# Reshaping a minibinder against a Halarchaeum protein

A tryptophan, the largest of the amino acids, marks the helical surface chosen as the binding site on a hypothetical protein from Halarchaeum. Acidic side chains, small nonpolar residues and a few arginines lie around it. All structures and outcomes described here were computed, not measured.

Target sequence: MTSIFKGEREAGGVTATVEAFESALAAFPGSEAERAAVARLAADLAVSGRYEADTGRELTPAEVVEHLDDAPDERVVSRWNWWVGSLDLAHGGYAEFVVRRWRE

Starting binder, 83 residues: SKKELRELYEKLRKERKEFLEEVHKYYEPVEEAKDIAEELEDEELYEEAEELKKKIDSILGEPVKEEMKIFDRRIEFVKKLMQ

The predicted pose of the binder on its target:
């Protein structure tokens, strides 16, 4: 029954979607599969409410791009895992949002 | 001045990035072990890597969390002044 949120808009904001994150991640080198994997986890993190609870900021595609720019890595998956690792160091509880090869 | 605020903002972000890069070095063996465990599909090795992470966290966890709060507060404050 998740289809009722497709295309929905809320006053004062836009519901972030996997597609919105994926589009923003085109800023970084990587395959389509890598961007899709990261976008899925970014959307999951956004829906979880954890980032907003820990930082006071909404997890938007722009927010993700800004932080991934800081990463020392070149490719999108490595940048994401570096940043999620940094969030885990700062707050704890972010290890589940790391992109993994076989367990996801 | 606006120029000075922009320079301070970029300096603070660079310092936060450098701090995080140094902290990540202490965790690199954990991440390498997890990568090997995933390649081998070895759950026991993966769990051992998680135990090592917990031991490193017991030493570094609180100091790192506190330093990150300071960096983030300073960066956010400067960012707001630039508005």
């Amino acid at each position: 029954m998740t289809s009722i949120f497709k295309g929905e808009r809320e006053a004062g904001g836009v519901t972030a979607t996997v597609e919105a994150f994926e589009s923003a991640l085109a800023a970084f080198p990587g395959s389509e599969a890598e961007r899709a994997a990261v976008a899925r986890l970014a959307a999951d993190l956004a829906v979880s409410g954890r980032y907003e609870a820990d930082t006071g900021r909404e997890l938007t595609p722009a927010e993700v791009v800004e932080h991934l720019d800081d990463a020392p890595d070149e490719r999108v998956v490595s940048r994401w895992n570096w940043w999620v690792g940094s969030l885990d160091l700062a707050h704890g509880g972010y290890a589940e949002f790391v992109v993994r090869r076989w367990r996801e | 001045s606006k120029k000075e605020l922009r320079e301070l903002y970029e300096k603070l972000r660079k310092e936060r990035k450098e701090f995080l890069e140094e902290v990540h070095k202490y965790y690199e063996p954990v991440e390498e072990a997890k990568d090997i465990a995933e390649e081998l599909e070895d759950e026991e090795l993966y769990e051992e890597a998680e135990e090592l992470k917990k031991k490193i966290d017991s030493i570094l966890g609180e100091p790192v969390k506190e330093e990150m709060k300071i960096f983030d507060r300073r960066i956010e404050f400067v960012k707001k002044l630039m508005q």

The binder presented two helices to the target. Each variant was compared with the working design, the best one found up to that point. Substitutions always refer to the binder.

## Leu20Ile/Glu38Asn

In the first helix, Leu20 rested against target Trp82 and Ser86, while Glu38 formed a salt bridge with target Arg100 and touched Trp102. Predicted affinity was lower with Leu20Ile/Glu38Asn. Ile20 kept both partners, but neutral Asn38 made no lasting contact, and the pose shifted. The lost charge pair may have mattered, although the branching of isoleucine could also have contributed.

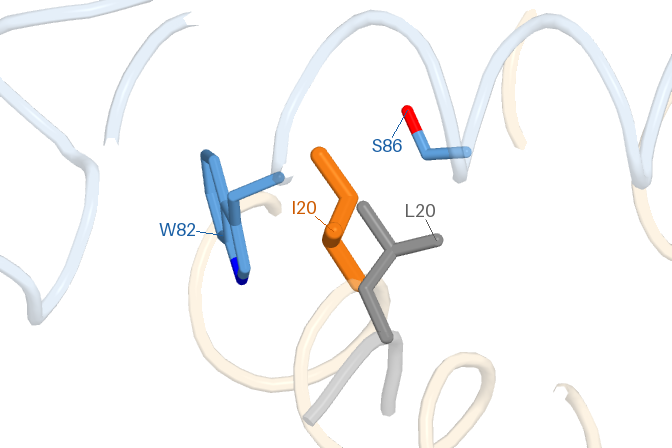
Leu20Ile beside Trp82 and Ser86, with the old side chain in gray, the new one in orange and target residues in blue. In every panel, a dashed line is a polar contact in that particular model; only those that persist from model to model count as bonds in the text.

## His24Tyr

His24, in the first helix, hydrogen-bonded to target Ser86 and the Trp82 backbone and lay against Trp82, Gly85 and Leu89. The modelled interface deteriorated sharply with tyrosine. Tyr24 bonded to the backbone of Trp82 and Ser86, but lost the Ser86 side-chain bond and the Leu89 contact as the binder moved. The longer ring probably fitted poorly so close to the target helix.

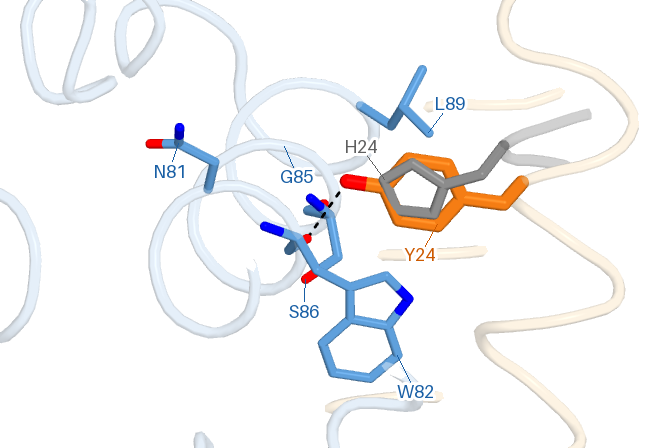
His24Tyr with target Asn81, Trp82, Gly85, Ser86 and Leu89.

## Arg13Gln/Glu41Asp

Arg13, in the first helix, paired with target Asp70 and hydrogen-bonded to the Glu66 backbone; Glu41, in the loop, touched target Trp102. These substitutions were predicted to diminish binding. Gln13 had no persistent partner, Asp41 only grazed Trp102, and binder Tyr9 and Arg16 lost their bonds to target Glu66 and Asp70. Removing a positive charge from this acidic patch was a plausible cause.

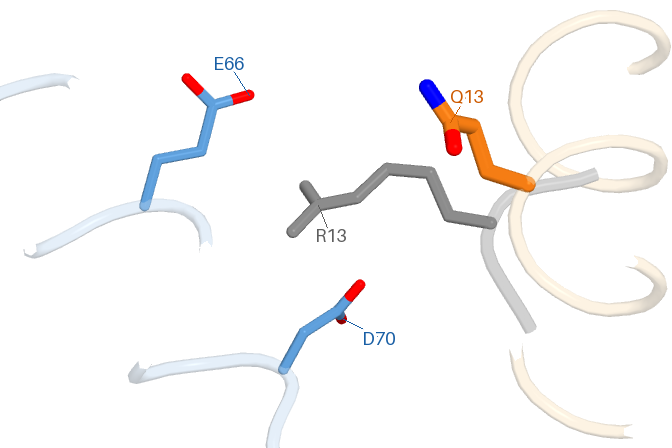
Arg13Gln near target Glu66 and Asp70.

## Lys17Arg/Glu21Ile

Further along that helix, Lys17 leaned on target Asp70 and Glu21 on target Pro72. Predicted affinity was higher with Lys17Arg/Glu21Ile, which became the working design. Arg17 added a hydrogen bond to the Asp70 backbone, and Ile21 offered the proline a nonpolar surface while removing a negative charge near acidic residues. The pose also shifted, letting binder Arg13 reach target Asp69. Either substitution could have supplied the gain.

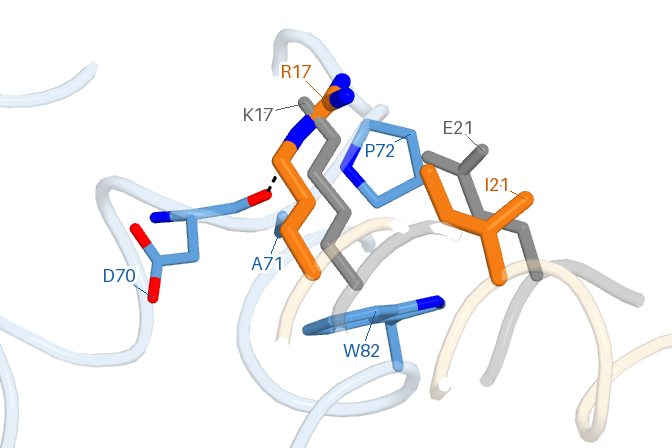
Lys17Arg/Glu21Ile alongside target Asp70, Ala71, Pro72 and Trp82.

## Arg13Leu/Lys34Gln

Arg13 now bridged target Asp69 and Asp70, and Lys34, later in the first helix, paired with target Asp88. This variant was far inferior by the score. Leu13 and Gln34 scarcely reached Asp70 and Asp88, respectively. Two positive charges facing carboxylates had disappeared together, which probably explained the size of the decline.

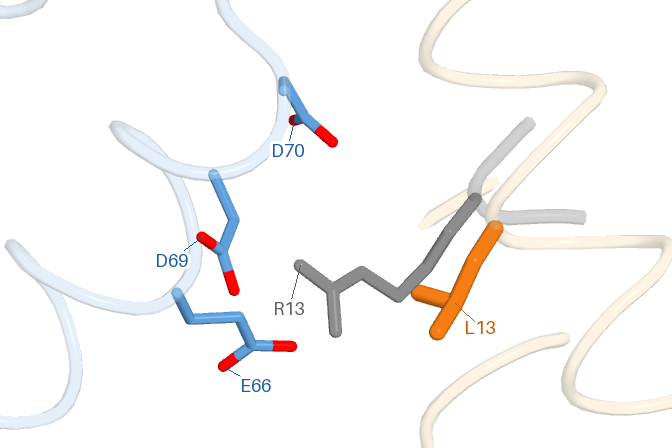
Arg13Leu facing target Glu66, Asp69 and Asp70.

## Arg17Phe/His24Val

Arg17 bonded to the target Asp70 backbone, while His24 bonded to target Trp82 and Ser86. The pair of substitutions was expected to reduce affinity greatly. The binder could not be placed reliably, so its new contacts were unknown. Neither new side chain can form those hydrogen bonds, a possible explanation.

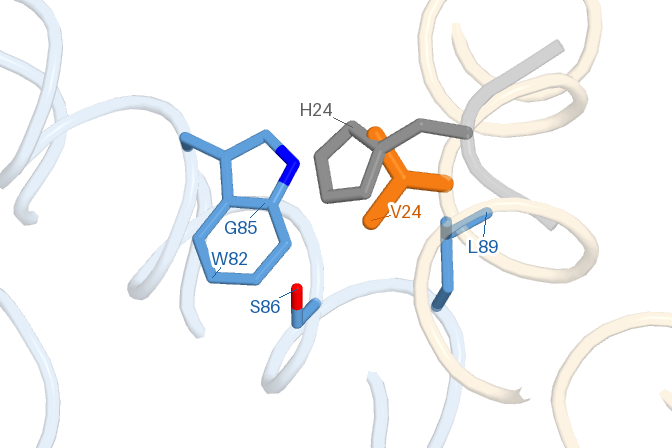
His24Val, with the variant laid onto the earlier pose, near target Trp82, Gly85, Ser86 and Leu89.

## Lys34Asn

This substitution changed only Lys34, the salt-bridge partner of target Asp88. Predicted affinity fell. Short, uncharged Asn34 did not hold any target contact, suggesting that a positive charge within reach of Asp88 was useful.

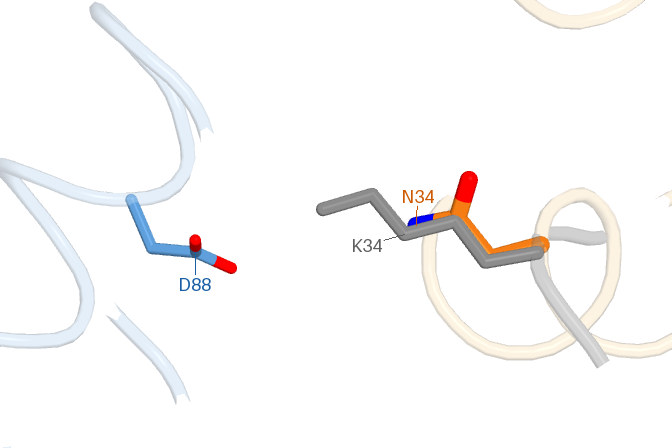
Lys34Asn and target Asp88.

## Arg13Lys/Glu76Trp

Arg13 engaged target Glu66, Asp69 and Asp70. In the second helix, Glu76 touched target Arg57 but also sat near the like-charged Glu66. The modelled interface deteriorated. Lys13 reproduced the arginine's bonds, whereas Trp76 only brushed target Arg57. The tryptophan was therefore the likelier cause, though it was not tested alone.

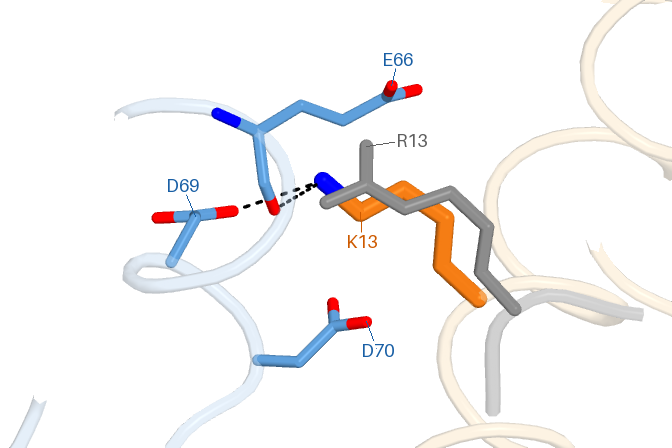
Arg13Lys with target Glu66, Asp69 and Asp70.

## His24Arg/Lys65Ser

His24 sat against target Trp82, Gly85 and Ser86, and Lys65, in the second helix, lay across target Ala90 and His91. Predicted affinity was much lower for this variant. Arg24 still bonded to Trp82 and Ser86, but Ser65 nearly lost both partners, and binder Ile21, Tyr27 and Val30 lost contacts too. The long arginine may have disturbed the fit, while the short serine left surface uncovered.

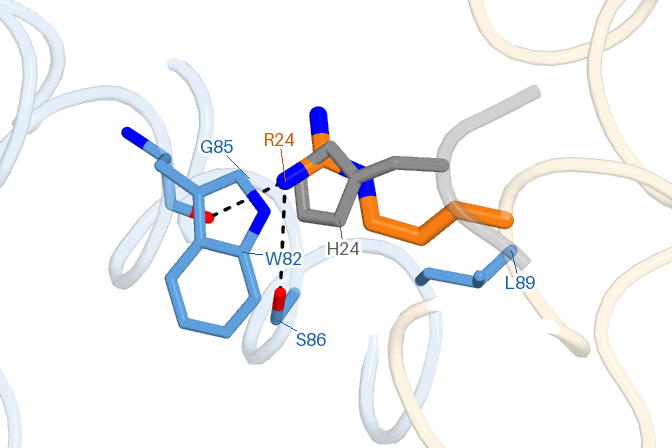
His24Arg against target Trp82, Gly85, Ser86 and Leu89.

## Val30Leu/Val64Trp

Val30, in the first helix, touched target Leu89, and Val64, in the second, touched target Ala90. Enlarging both was predicted to diminish binding severely. No trustworthy pose emerged. Crowding against the target helix was conceivable, but there were no contacts to confirm it.

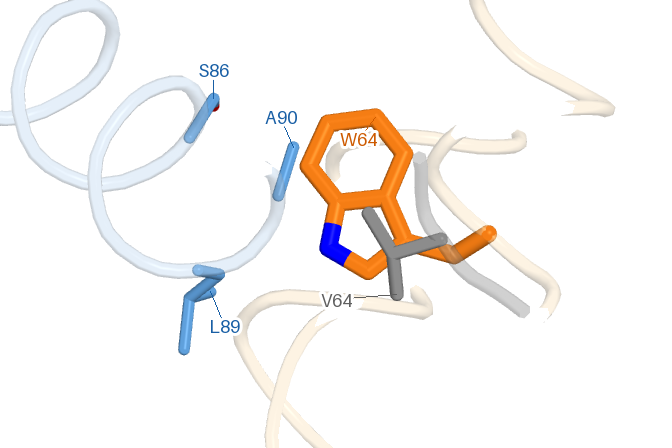
Val64Trp near target Ser86, Leu89 and Ala90.

## Asp57Arg

Binder Asp57, in the second helix, had no regular partner on the target. Its replacement with arginine was expected to enhance affinity, and the substitution was carried forward. The new side chain formed a salt bridge with target Asp88, hydrogen-bonded to its backbone and lay against Leu89 and Gly92. Binder Lys53 also paired with Asp88, while Lys34 let go. Reversing the charge apparently suited this acidic spot, and arginine's length added packing.

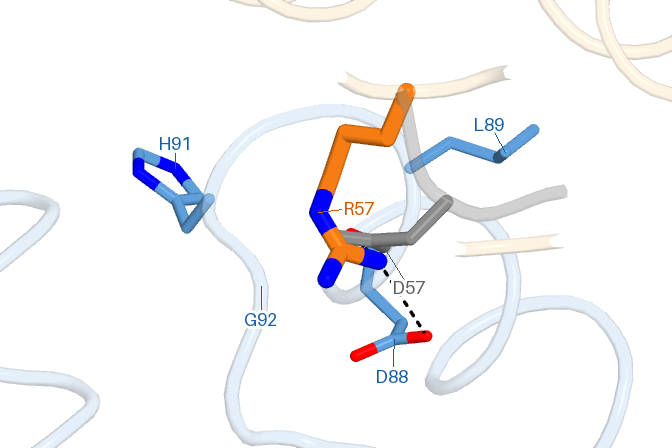
Asp57Arg, with the old binder laid onto the new pose, beside target Asp88, Leu89, His91 and Gly92.

## Leu20Phe/Arg57Lys

Leu20 contacted target Trp82 and Ser86, while binder Arg57 engaged target Asp88, Leu89 and Gly92. The variant was inferior by the score. Phe20 retained the leucine's partners, but Lys57 kept only the salt bridge. Charge alone may have been insufficient there, although the larger ring at position 20 could have shared the blame.

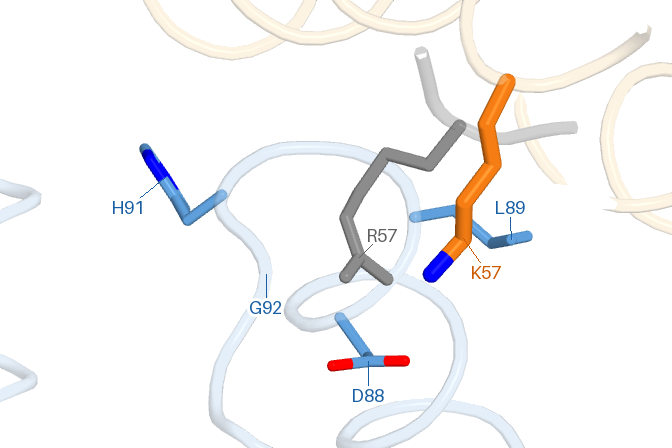
Arg57Lys with target Asp88, Leu89, His91 and Gly92.

## Glu38Ser/Val64Leu

Glu38 paired with target Arg100 and bonded to the Arg101 backbone; Val64 touched target Ala90. The modelled interface deteriorated markedly. Ser38 lost its hold on both arginines, while Leu64 reached Leu89 as well as Ala90. That extra contact either failed to offset the lost salt bridge or itself reflected crowding.

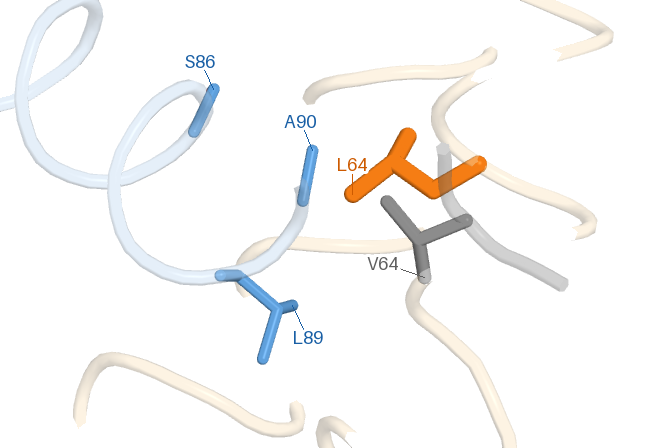
Val64Leu next to target Ser86, Leu89 and Ala90.

## Arg57Glu

Binder Arg57, bonded to target Asp88 and lying over Leu89 and Gly92, was next changed alone. Predicted affinity dropped steeply. Glu57 lost all these interactions and placed a negative charge beside Asp88. Repulsion probably compounded the loss of packing.

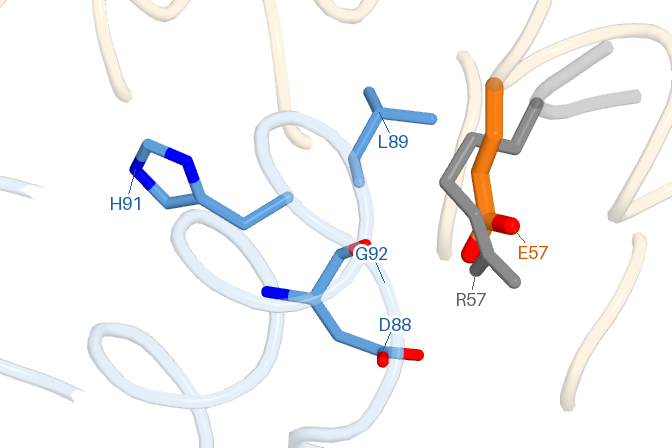
Arg57Glu facing target Asp88, Leu89, His91 and Gly92.

## Asp35Glu

Asp35, in the first helix, made no sustained contact with the target. Predicted affinity was essentially unchanged with glutamate, and the working design was retained. Glu35 likewise found no partner, as might be expected of a conservative change outside the interface.

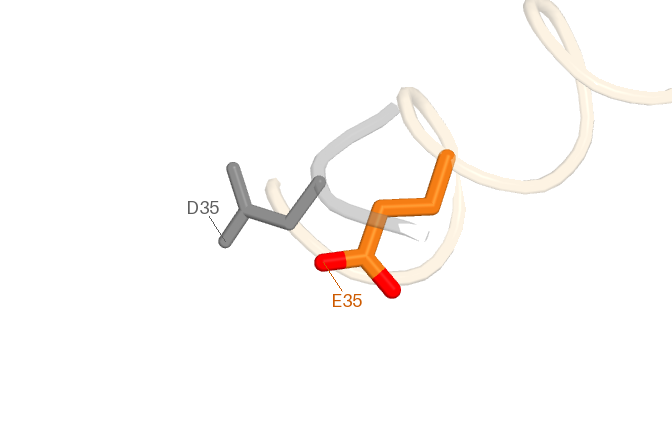
Asp35Glu, with the old binder laid onto the new pose and no target residue close enough to be drawn.

## Arg57Met/Asp72Pro

In the second helix, binder Arg57 paired with target Asp88, and binder Asp72 with the target's own Arg57. These substitutions were expected to reduce affinity substantially. Met57 touched only Leu89, and Pro72 kept contact with the target arginine but could not pair with its charge. Besides the two lost salt bridges, proline may have strained the helix, since it lacks a backbone hydrogen-bond donor.

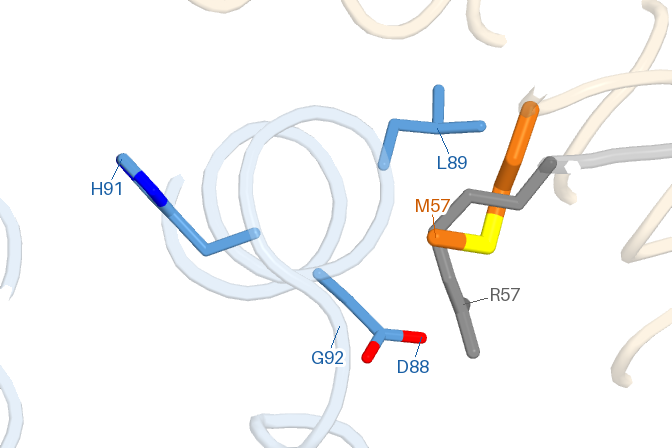
Arg57Met among target Asp88, Leu89, His91 and Gly92.

## Arg17Thr/Asp35Leu

Arg17 bonded to the target Asp70 backbone and touched Pro72, while Asp35 remained without a partner. This combination was predicted to boost binding and became the working design. Thr17 preserved the backbone bond and now met Trp82; Leu35 stayed clear of the target. The compact threonine may have fitted better, but leucine could also have helped by favoring the helix or removing a negative charge.

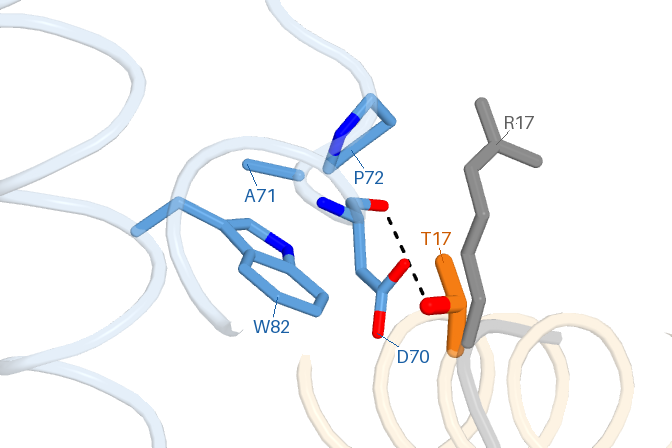
Arg17Thr beside target Asp70, Ala71, Pro72 and Trp82.

## Glu38Trp/Met68Thr

Glu38 formed its salt bridge with target Arg100, and Met68, in the second helix, skimmed target Ser86, Leu87 and Ala90. The variant was inferior by the score. Trp38 only grazed Arg101, Thr68 fell out of contact, and binder Glu43 and Tyr46 also lost Arg100. Release of that arginine was a likely contributor.

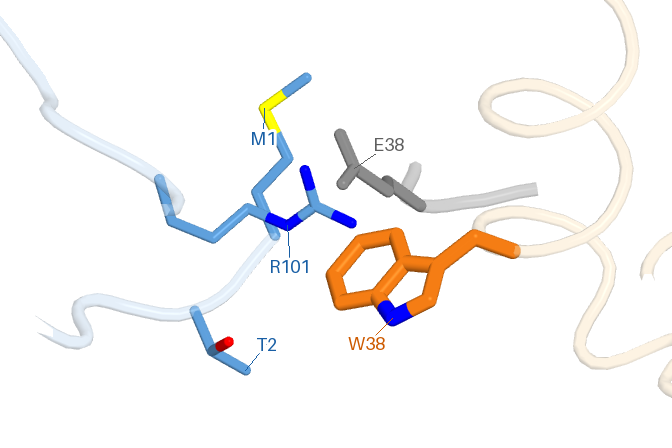
Glu38Trp, with the old binder laid onto the new pose, near target Met1, Thr2 and Arg101.

## Arg13Lys

Arg13 bridged target Asp69 and Asp70 and bonded to the Glu66 backbone. With lysine alone, the modelled interface was about as good, and arginine was kept. Lys13 held only Asp70, while binder Glu76 gained a salt bridge with target Arg57. A positive charge seemed more important here than the full set of bonds, which also pointed toward Glu76Trp as the cause of the earlier decline.

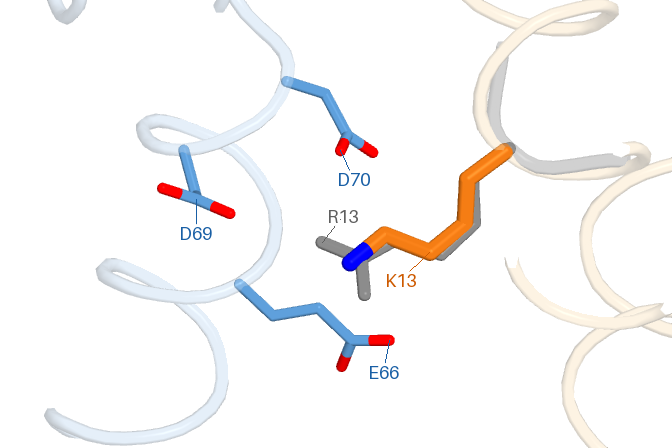
Arg13Lys opposite target Glu66, Asp69 and Asp70.

## The resulting design

The best design carried Lys17Thr/Glu21Ile/Asp35Leu/Asp57Arg. Its predicted affinity was far higher than that of the starting binder, and its interface was modelled with confidence.

Final sequence: SKKELRELYEKLRKERTEFLIEVHKYYEPVEEAKLIAEELEDEELYEEAEELKKKIRSILGEPVKEEMKIFDRRIEFVKKLMQ

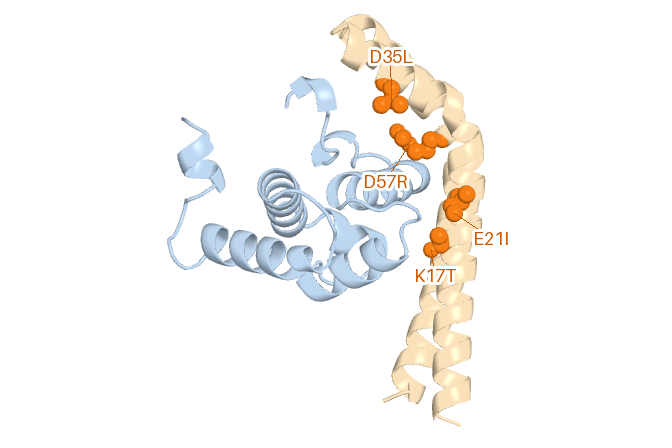
The whole final complex, with the target in pale blue, the binder in pale orange and side chains that differ from the start as orange spheres.

## What the target wants from a binder

The predictions favored a closely fitted center, with binder His24 bonding to target Trp82 and Ser86 and binder Leu20 resting against them. Beside these, the favored design had a small hydrogen-bonding threonine at position 17 and a nonpolar isoleucine against target Pro72, though neither was tested alone.

Around the center, the predictions favored complementary charges: arginine or lysine at binder position 13 for target Asp70, arginine at binder position 57 for target Asp88 and its neighbors, and glutamate at position 38 for target Arg100.

They disfavored replacing His24, neutralizing those charged positions or placing an acid beside target Asp88. Variants with a larger residue at binder position 64 or a proline at 72 also fared poorly, although each carried a second substitution.